Q: What surface of the target does this binder cover?

A: It covers a mostly helical patch on Dps, the DNA starvation/stationary phase protection protein from Gemmatimonas. The patch mixes nonpolar side chains with many acidic ones and a few arginines. The binder is a helical miniprotein of 67 residues.

Q: Here are the starting sequences.

Target: MSNKTDLSTHFHTRIDLPAETRAAMGMILNERLADYLDLERQAKQAHWNVRGARFQQLHELFDATAGLAVGWSDELAERAGQLGVPAEGTLPVIAERSRLSKAPLMVDHADEWVHVVAEALASCANAARANIEEASDADDAITADLLTRITSETDKQLWFVESHLEPEPK

Binder: SLVRRSRTIFLINLYLYRMALQDKRSTPEEVEQARQAASESRRALRQAIEAAYRAQGGKDGRAAARQ

Predicted structure:
Amino acid sequence: MSNKTDLSTHFHTRIDLPAETRAAMGMILNERLADYLDLERQAKQAHWNVRGARFQQLHELFDATAGLAVGWSDELAERAGQLGVPAEGTLPVIAERSRLSKAPLMVDHADEWVHVVAEALASCANAARANIEEASDADDAITADLLTRITSETDKQLWFVESHLEPEPK
Amino acid sequence: SLVRRSRTIFLINLYLYRMALQDKRSTPEEVEQARQAASESRRALRQAIEAAYRAQGGKDGRAAARQ
């Protein structure tokens, strides 16, 4: 029986982290990769379908969010590759593995799209935040640093998105 | 060392927990058992690190205090 789909380290590397560290970190990175790729898709869904008085601002905000998610996804995938772990970013894998709530295809009001994207950003950030400590405990400071930066940037974008829900000025 | 051995146990348990999350055949009980093993070994690792730090820092601190 072949175990080629085992997520142990598969590619050789001169990085001096132990194989068990690299395997565990690669698995975590692939879990976040699935989340962040799903985030890109949900942000694009909101970008395409938002309507209303705030159309221009939200249309551009959601597109910017999708663009950031592409960049974050690439960083997560490439760190896994550096550690000798294959990146796993195809659509069937994302659909199976992502921890994000399902986004609707259509909503009635723009604020519902704001909530969808905010929930997706929060789910990504909160999972990545928990992984920072796991990477530190694994003695992989570079993965911990990467996850810290991506989490920080995701938190900032969440603040931008959530701020559209503030009460209107009097 | 205790730290190194504890870290290896934690990493194995963490990996097994993530495998259980991915495997559709895993029962909720198996996932929870794997989660608990990862959590317990993480706690043991942190205790080992803390103990090693206090032992090293305690020696340095006692020496500095004697001056």

What kind of evidence is there for how they fit together?

A: All the structures and binding effects here are predicted by computation, and none is measured. Each trial makes one mutation in the binder and is compared with the baseline, the best design so far.

Q: What does R7Y do, in the binder's first helix?

A: It is strongly disfavored by the calculation. The arginine hydrogen-bonds to the backbone of target D137 and rests against A138 and D139. With tyrosine there is no reliable bound arrangement, so any reason is an inference, but a flexible, positive side chain plausibly suits this acidic corner better than a neutral ring.

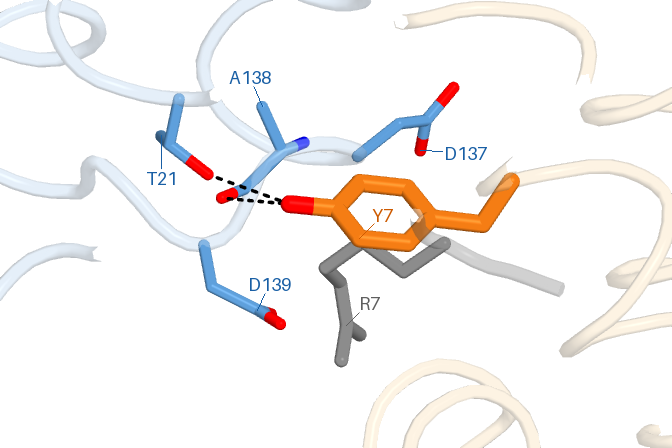
R7Y, with the old side chain in gray, the new one in orange, and target T21, D137, A138 and D139 in blue. In every panel, a dashed line is a polar contact in that particular model; some don't hold up in repeat predictions, and the text doesn't count them.

Q: And a smaller residue there, R7V?

A: That is also a large predicted loss, and the binder's placement is again uncertain. Valine has neither arginine's charge nor its side-chain hydrogen-bond donors, which suggests the trouble goes beyond bulk. R7 stays.

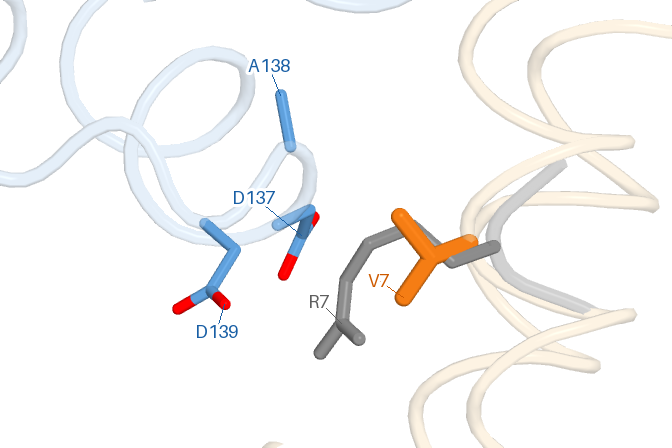
R7V beside target D137, A138 and D139.

Q: What about L14H, two turns along the helix?

A: The calculation disfavors it heavily. Leucine lies against target E134, while the histidine variant cannot be placed with confidence. A polar ring may fit poorly in a space that suits an aliphatic side chain.

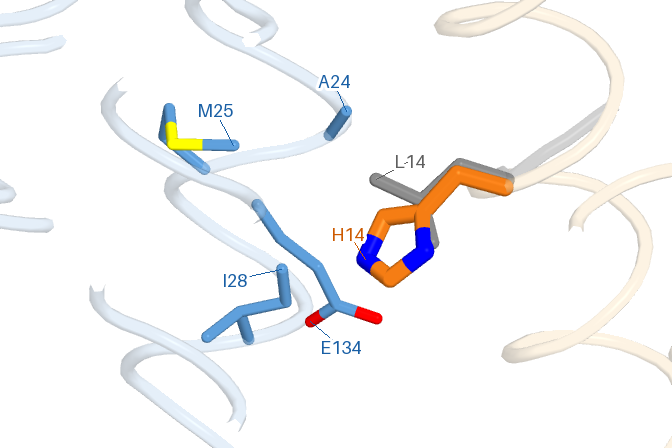
L14H with target A24, M25, I28 and E134.

Q: How does its neighbor respond to Y15L?

A: With a predicted loss. Tyrosine touches target L7, A23 and M27 and hydrogen-bonds to the backbone of S8. Leucine reaches only target A23 and A24, and the binder's R7 and L11 also lose some contact. Nonpolar character alone seems not to replace the ring's reach, so the starting design remains the baseline.

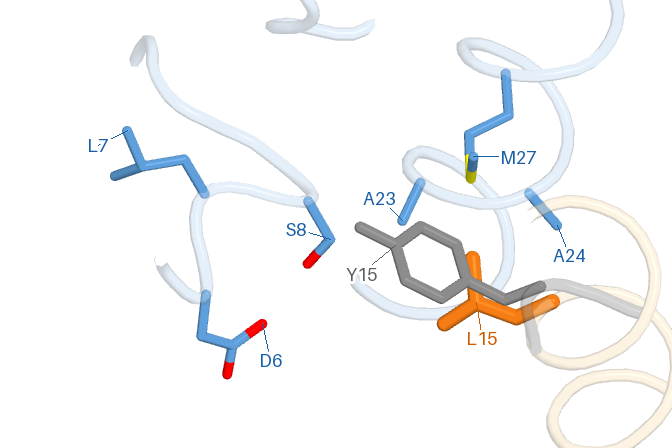
Y15L among target L7, S8, A23, A24 and M27.

Q: What happens with L11V, on the same helical face?

A: It is a predicted gain and enters the baseline. Valine keeps leucine's contacts with target E20, T21 and A138. The differences appear nearby, where the binder's F10, Y15 and R18 now touch target A138, A24 and I28, respectively. The shorter side chain may let the helix settle closer.

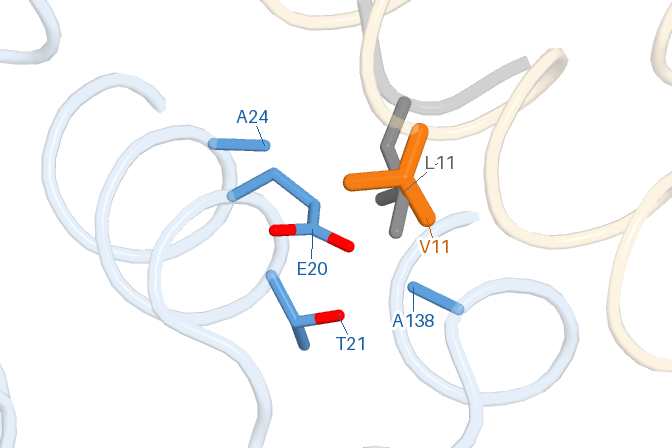
L11V with target E20, T21, A24 and A138.

Q: With V11 in place, what does R18Y do farther along the helix?

A: The calculation favors it, and it is carried forward. Arginine forms salt bridges with target E31 and E134. Tyrosine gives those up, keeps the packing against target M27, I28 and E31, and hydrogen-bonds to N131 and E134. The binder's Q22 also gains a hydrogen bond to target E31 and packing against R97. A ring with a polar tip seems to suit this mixed surface better than a charge does.

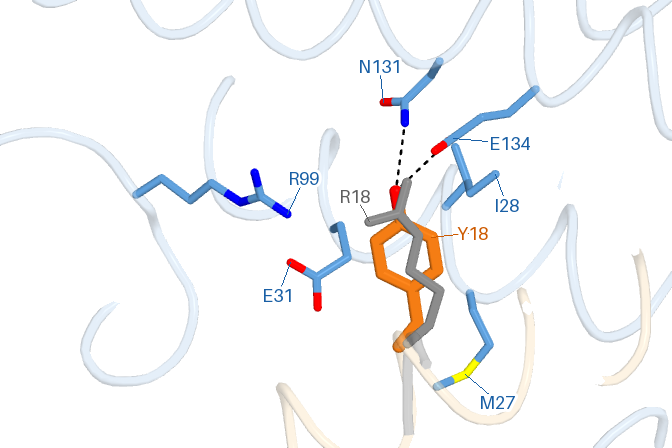
R18Y among target M27, I28, E31, N131 and E134.

Q: How does I12L fare, also in the first helix?

A: The prediction is essentially unchanged. Isoleucine only grazes target E20, and leucine makes fuller contact without a clear benefit. The baseline keeps I12.

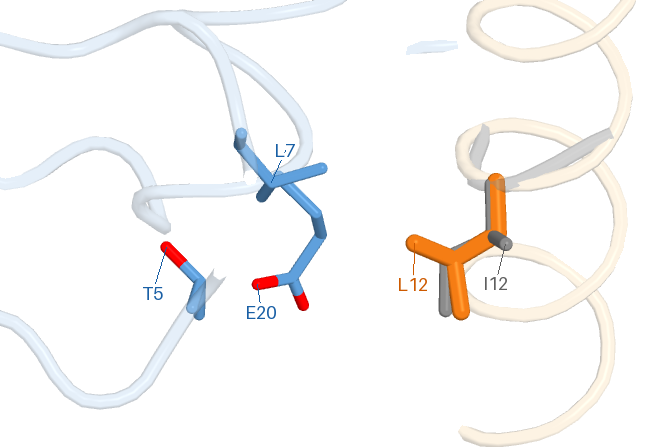
I12L near target T5, L7 and E20.

Q: And R25S, in the loop after that helix?

A: It is neutral in the calculation and is not kept. Neither side chain has a lasting contact with the target, which probably explains the indifference.

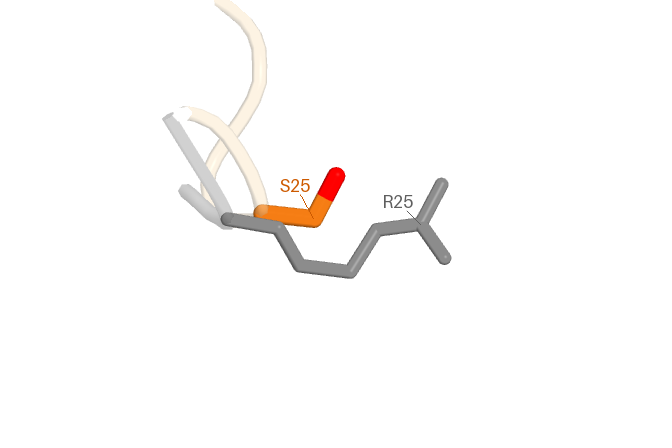
R25S in the binder's loop, with no target residue near enough to draw.

Q: What does R46A do in the second helix?

A: It brings a predicted loss. Arginine forms salt bridges with target E133 and D137, and alanine makes no steady contact. Charge pairing with this acidic stretch appears to matter, so R46 stays.

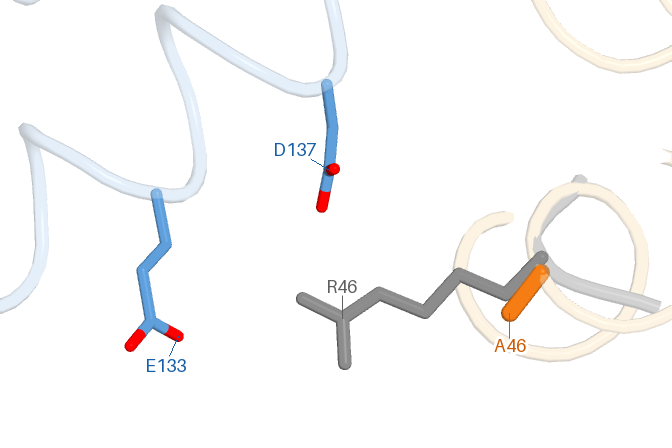
R46A opposite target E133 and D137.

Q: Back in the loop, what about K24F?

A: It comes out about level with the baseline, which keeps lysine. The mutation removes a salt bridge and packing with target E96, and phenylalanine finds no lasting partner. Salt bridges evidently differ in value, and this one may be too exposed to water to contribute much.

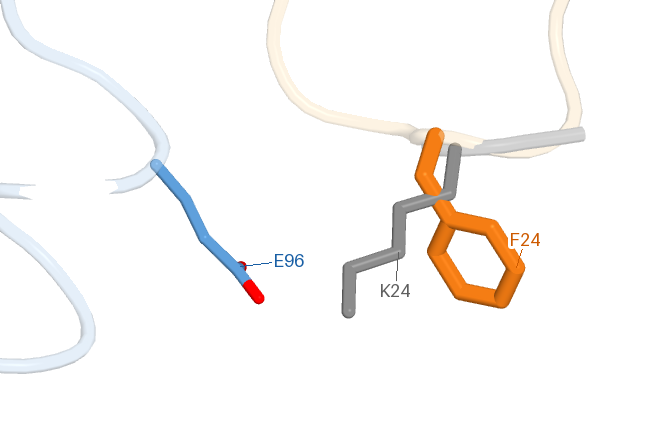
K24F near target E96.

Q: How does the second helix take L45F?

A: There is no clear predicted change, and L45 stays. Both residues lean on target D137, so the larger ring adds no new partner.

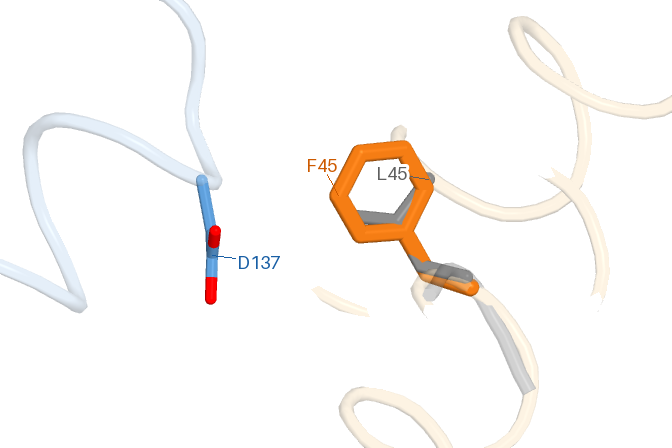
L45F beside target D137.

Q: What about L21R, near the end of the first helix?

A: It is favored by the calculation and joins V11 and Y18 in the baseline. Leucine only brushes target R99, whereas arginine lies against it and forms a salt bridge with target E31. The binder's Q22 also gains a hydrogen bond to the backbone of target M27. These additions seem to outweigh the costs: the new charge sits near target R32 and R99, binder Y18 loses contact with target M27, and binder K24 loses its salt bridge.

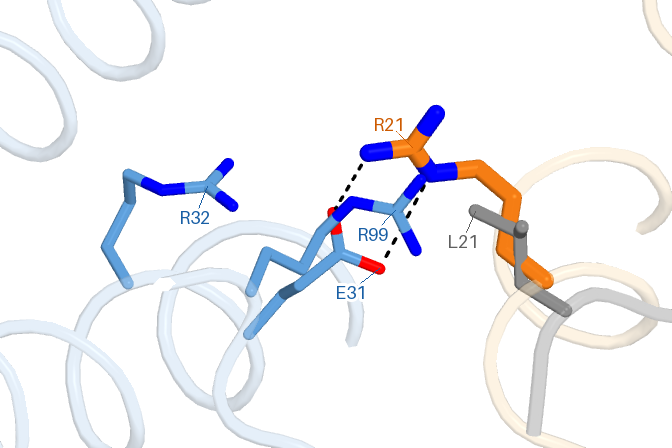
L21R with target E31, R32 and R99.

Q: What does D60S do, in the third helix?

A: It makes little difference to the prediction and is left out. Neither aspartate nor serine engages the target steadily from there.

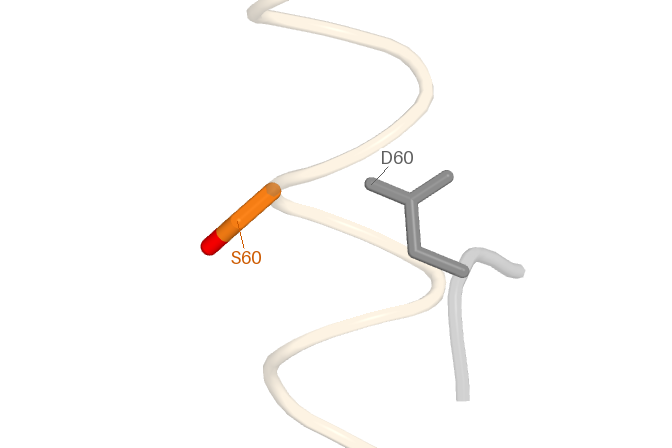
D60S in the binder's third helix, with no target residue near enough to draw.

Q: And M19W, in the first helix?

A: The calculation has no real preference. Tryptophan keeps methionine's contact with target M27 and extends to target K4, but the extra contact brings no evident advantage. M19 remains.

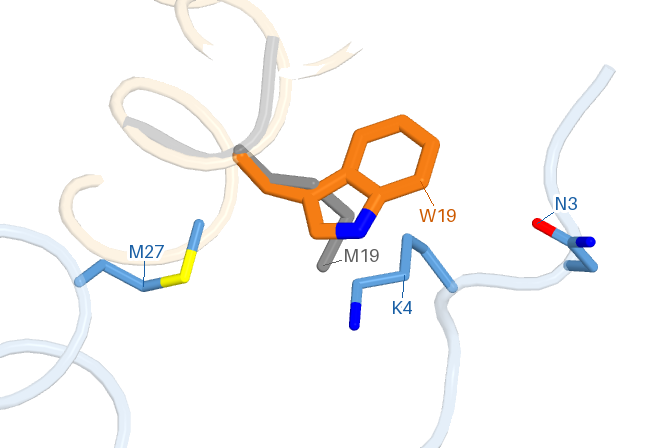
M19W with target N3, K4 and M27.

Q: What happens with Y15E?

A: It is a large predicted loss. In this baseline, tyrosine covers target L7, A23, A24 and M27, all nonpolar. The glutamate variant yields no dependable model of the complex. Losing the ring and bringing a charge to that patch are both likely costs, and the first fits the leucine result too.

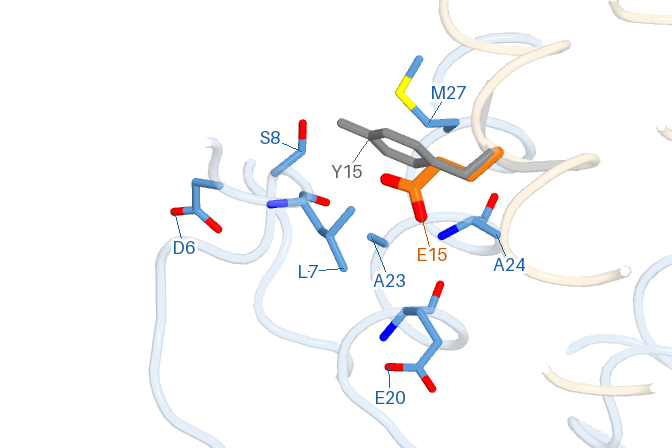
Y15E among target L7, E20, A23, A24 and M27.

Q: How does R21K compare, given that it keeps the charge?

A: It is disfavored by the calculation, so R21 stays. Lysine retains the salt bridge to target E31 but not the packing against R99. Binder L14 loses contact with target I28, and binder Q22 loses its hydrogen bond to target M27, although the binder's Y15 and Y18 pick up contacts. Arginine's broad, flat end may provide a fit that charge alone does not.

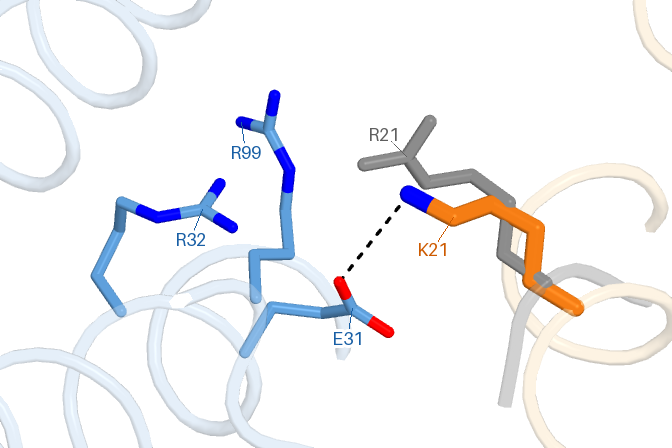
R21K beside target E31, R32 and R99.

Q: What about M19S?

A: The predicted result is about the same as the baseline, which is retained. Serine scarcely reaches target M27, where methionine makes full contact. Together with the tryptophan trial, this suggests that the position contributes little.

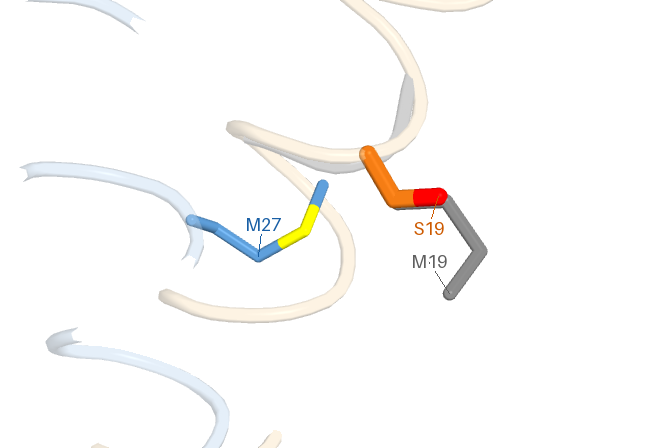
M19S near target M27.

Q: And R7K?

A: That is a predicted loss. Lysine still touches target D139 and forms a salt bridge with it, but the hydrogen bond to the backbone of target D137 is gone. The loss is milder than for tyrosine or valine, though those are judged against an earlier baseline. Positive charge probably does part of the job here, with arginine's hydrogen bonding adding more.

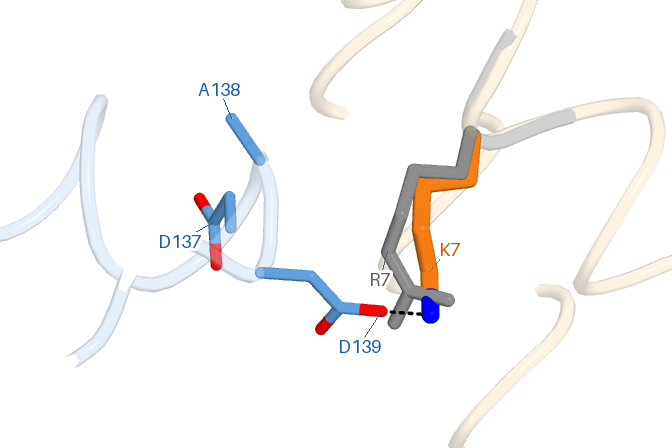
R7K with target D137, A138 and D139.

Q: Which design ranks best overall?

A: The one carrying L11V, R18Y and L21R. It is a large predicted gain over the start, and its interface is modelled with confidence.

Its sequence is: SLVRRSRTIFVINLYLYYMARQDKRSTPEEVEQARQAASESRRALRQAIEAAYRAQGGKDGRAAARQ

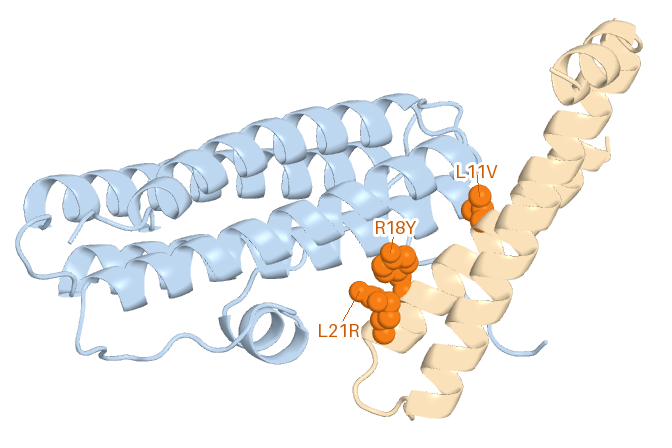
The final complex, with the target in pale blue, the binder in pale orange, and the side chains that differ from the start as orange spheres.

Q: So what does this target want from a binder?

A: The predictions favor a first helix with a closely fitting, uncharged center. That means compact valine at binder position 11, leucine at 14, tyrosine at 15 across the nonpolar patch, and tyrosine at 18 to combine packing with hydrogen bonds to target N131 and E134.

Around that center they favor arginines: binder R7 at the backbone of target D137, binder R21 by target E31 and R99, and binder R46 facing target E133 and D137. The binder's F10, Q22 and R42 also make contacts, but no trial tests them. Its positions 12, 19, 24, 25, 45 and 60 tolerate the mutations tried without benefiting.

The calculations argue against putting histidine at 14, replacing the ring at 15 with leucine or especially glutamate, and removing the arginines at 7, 21 or 46. At 7 and 21, even lysine is predicted to fall short.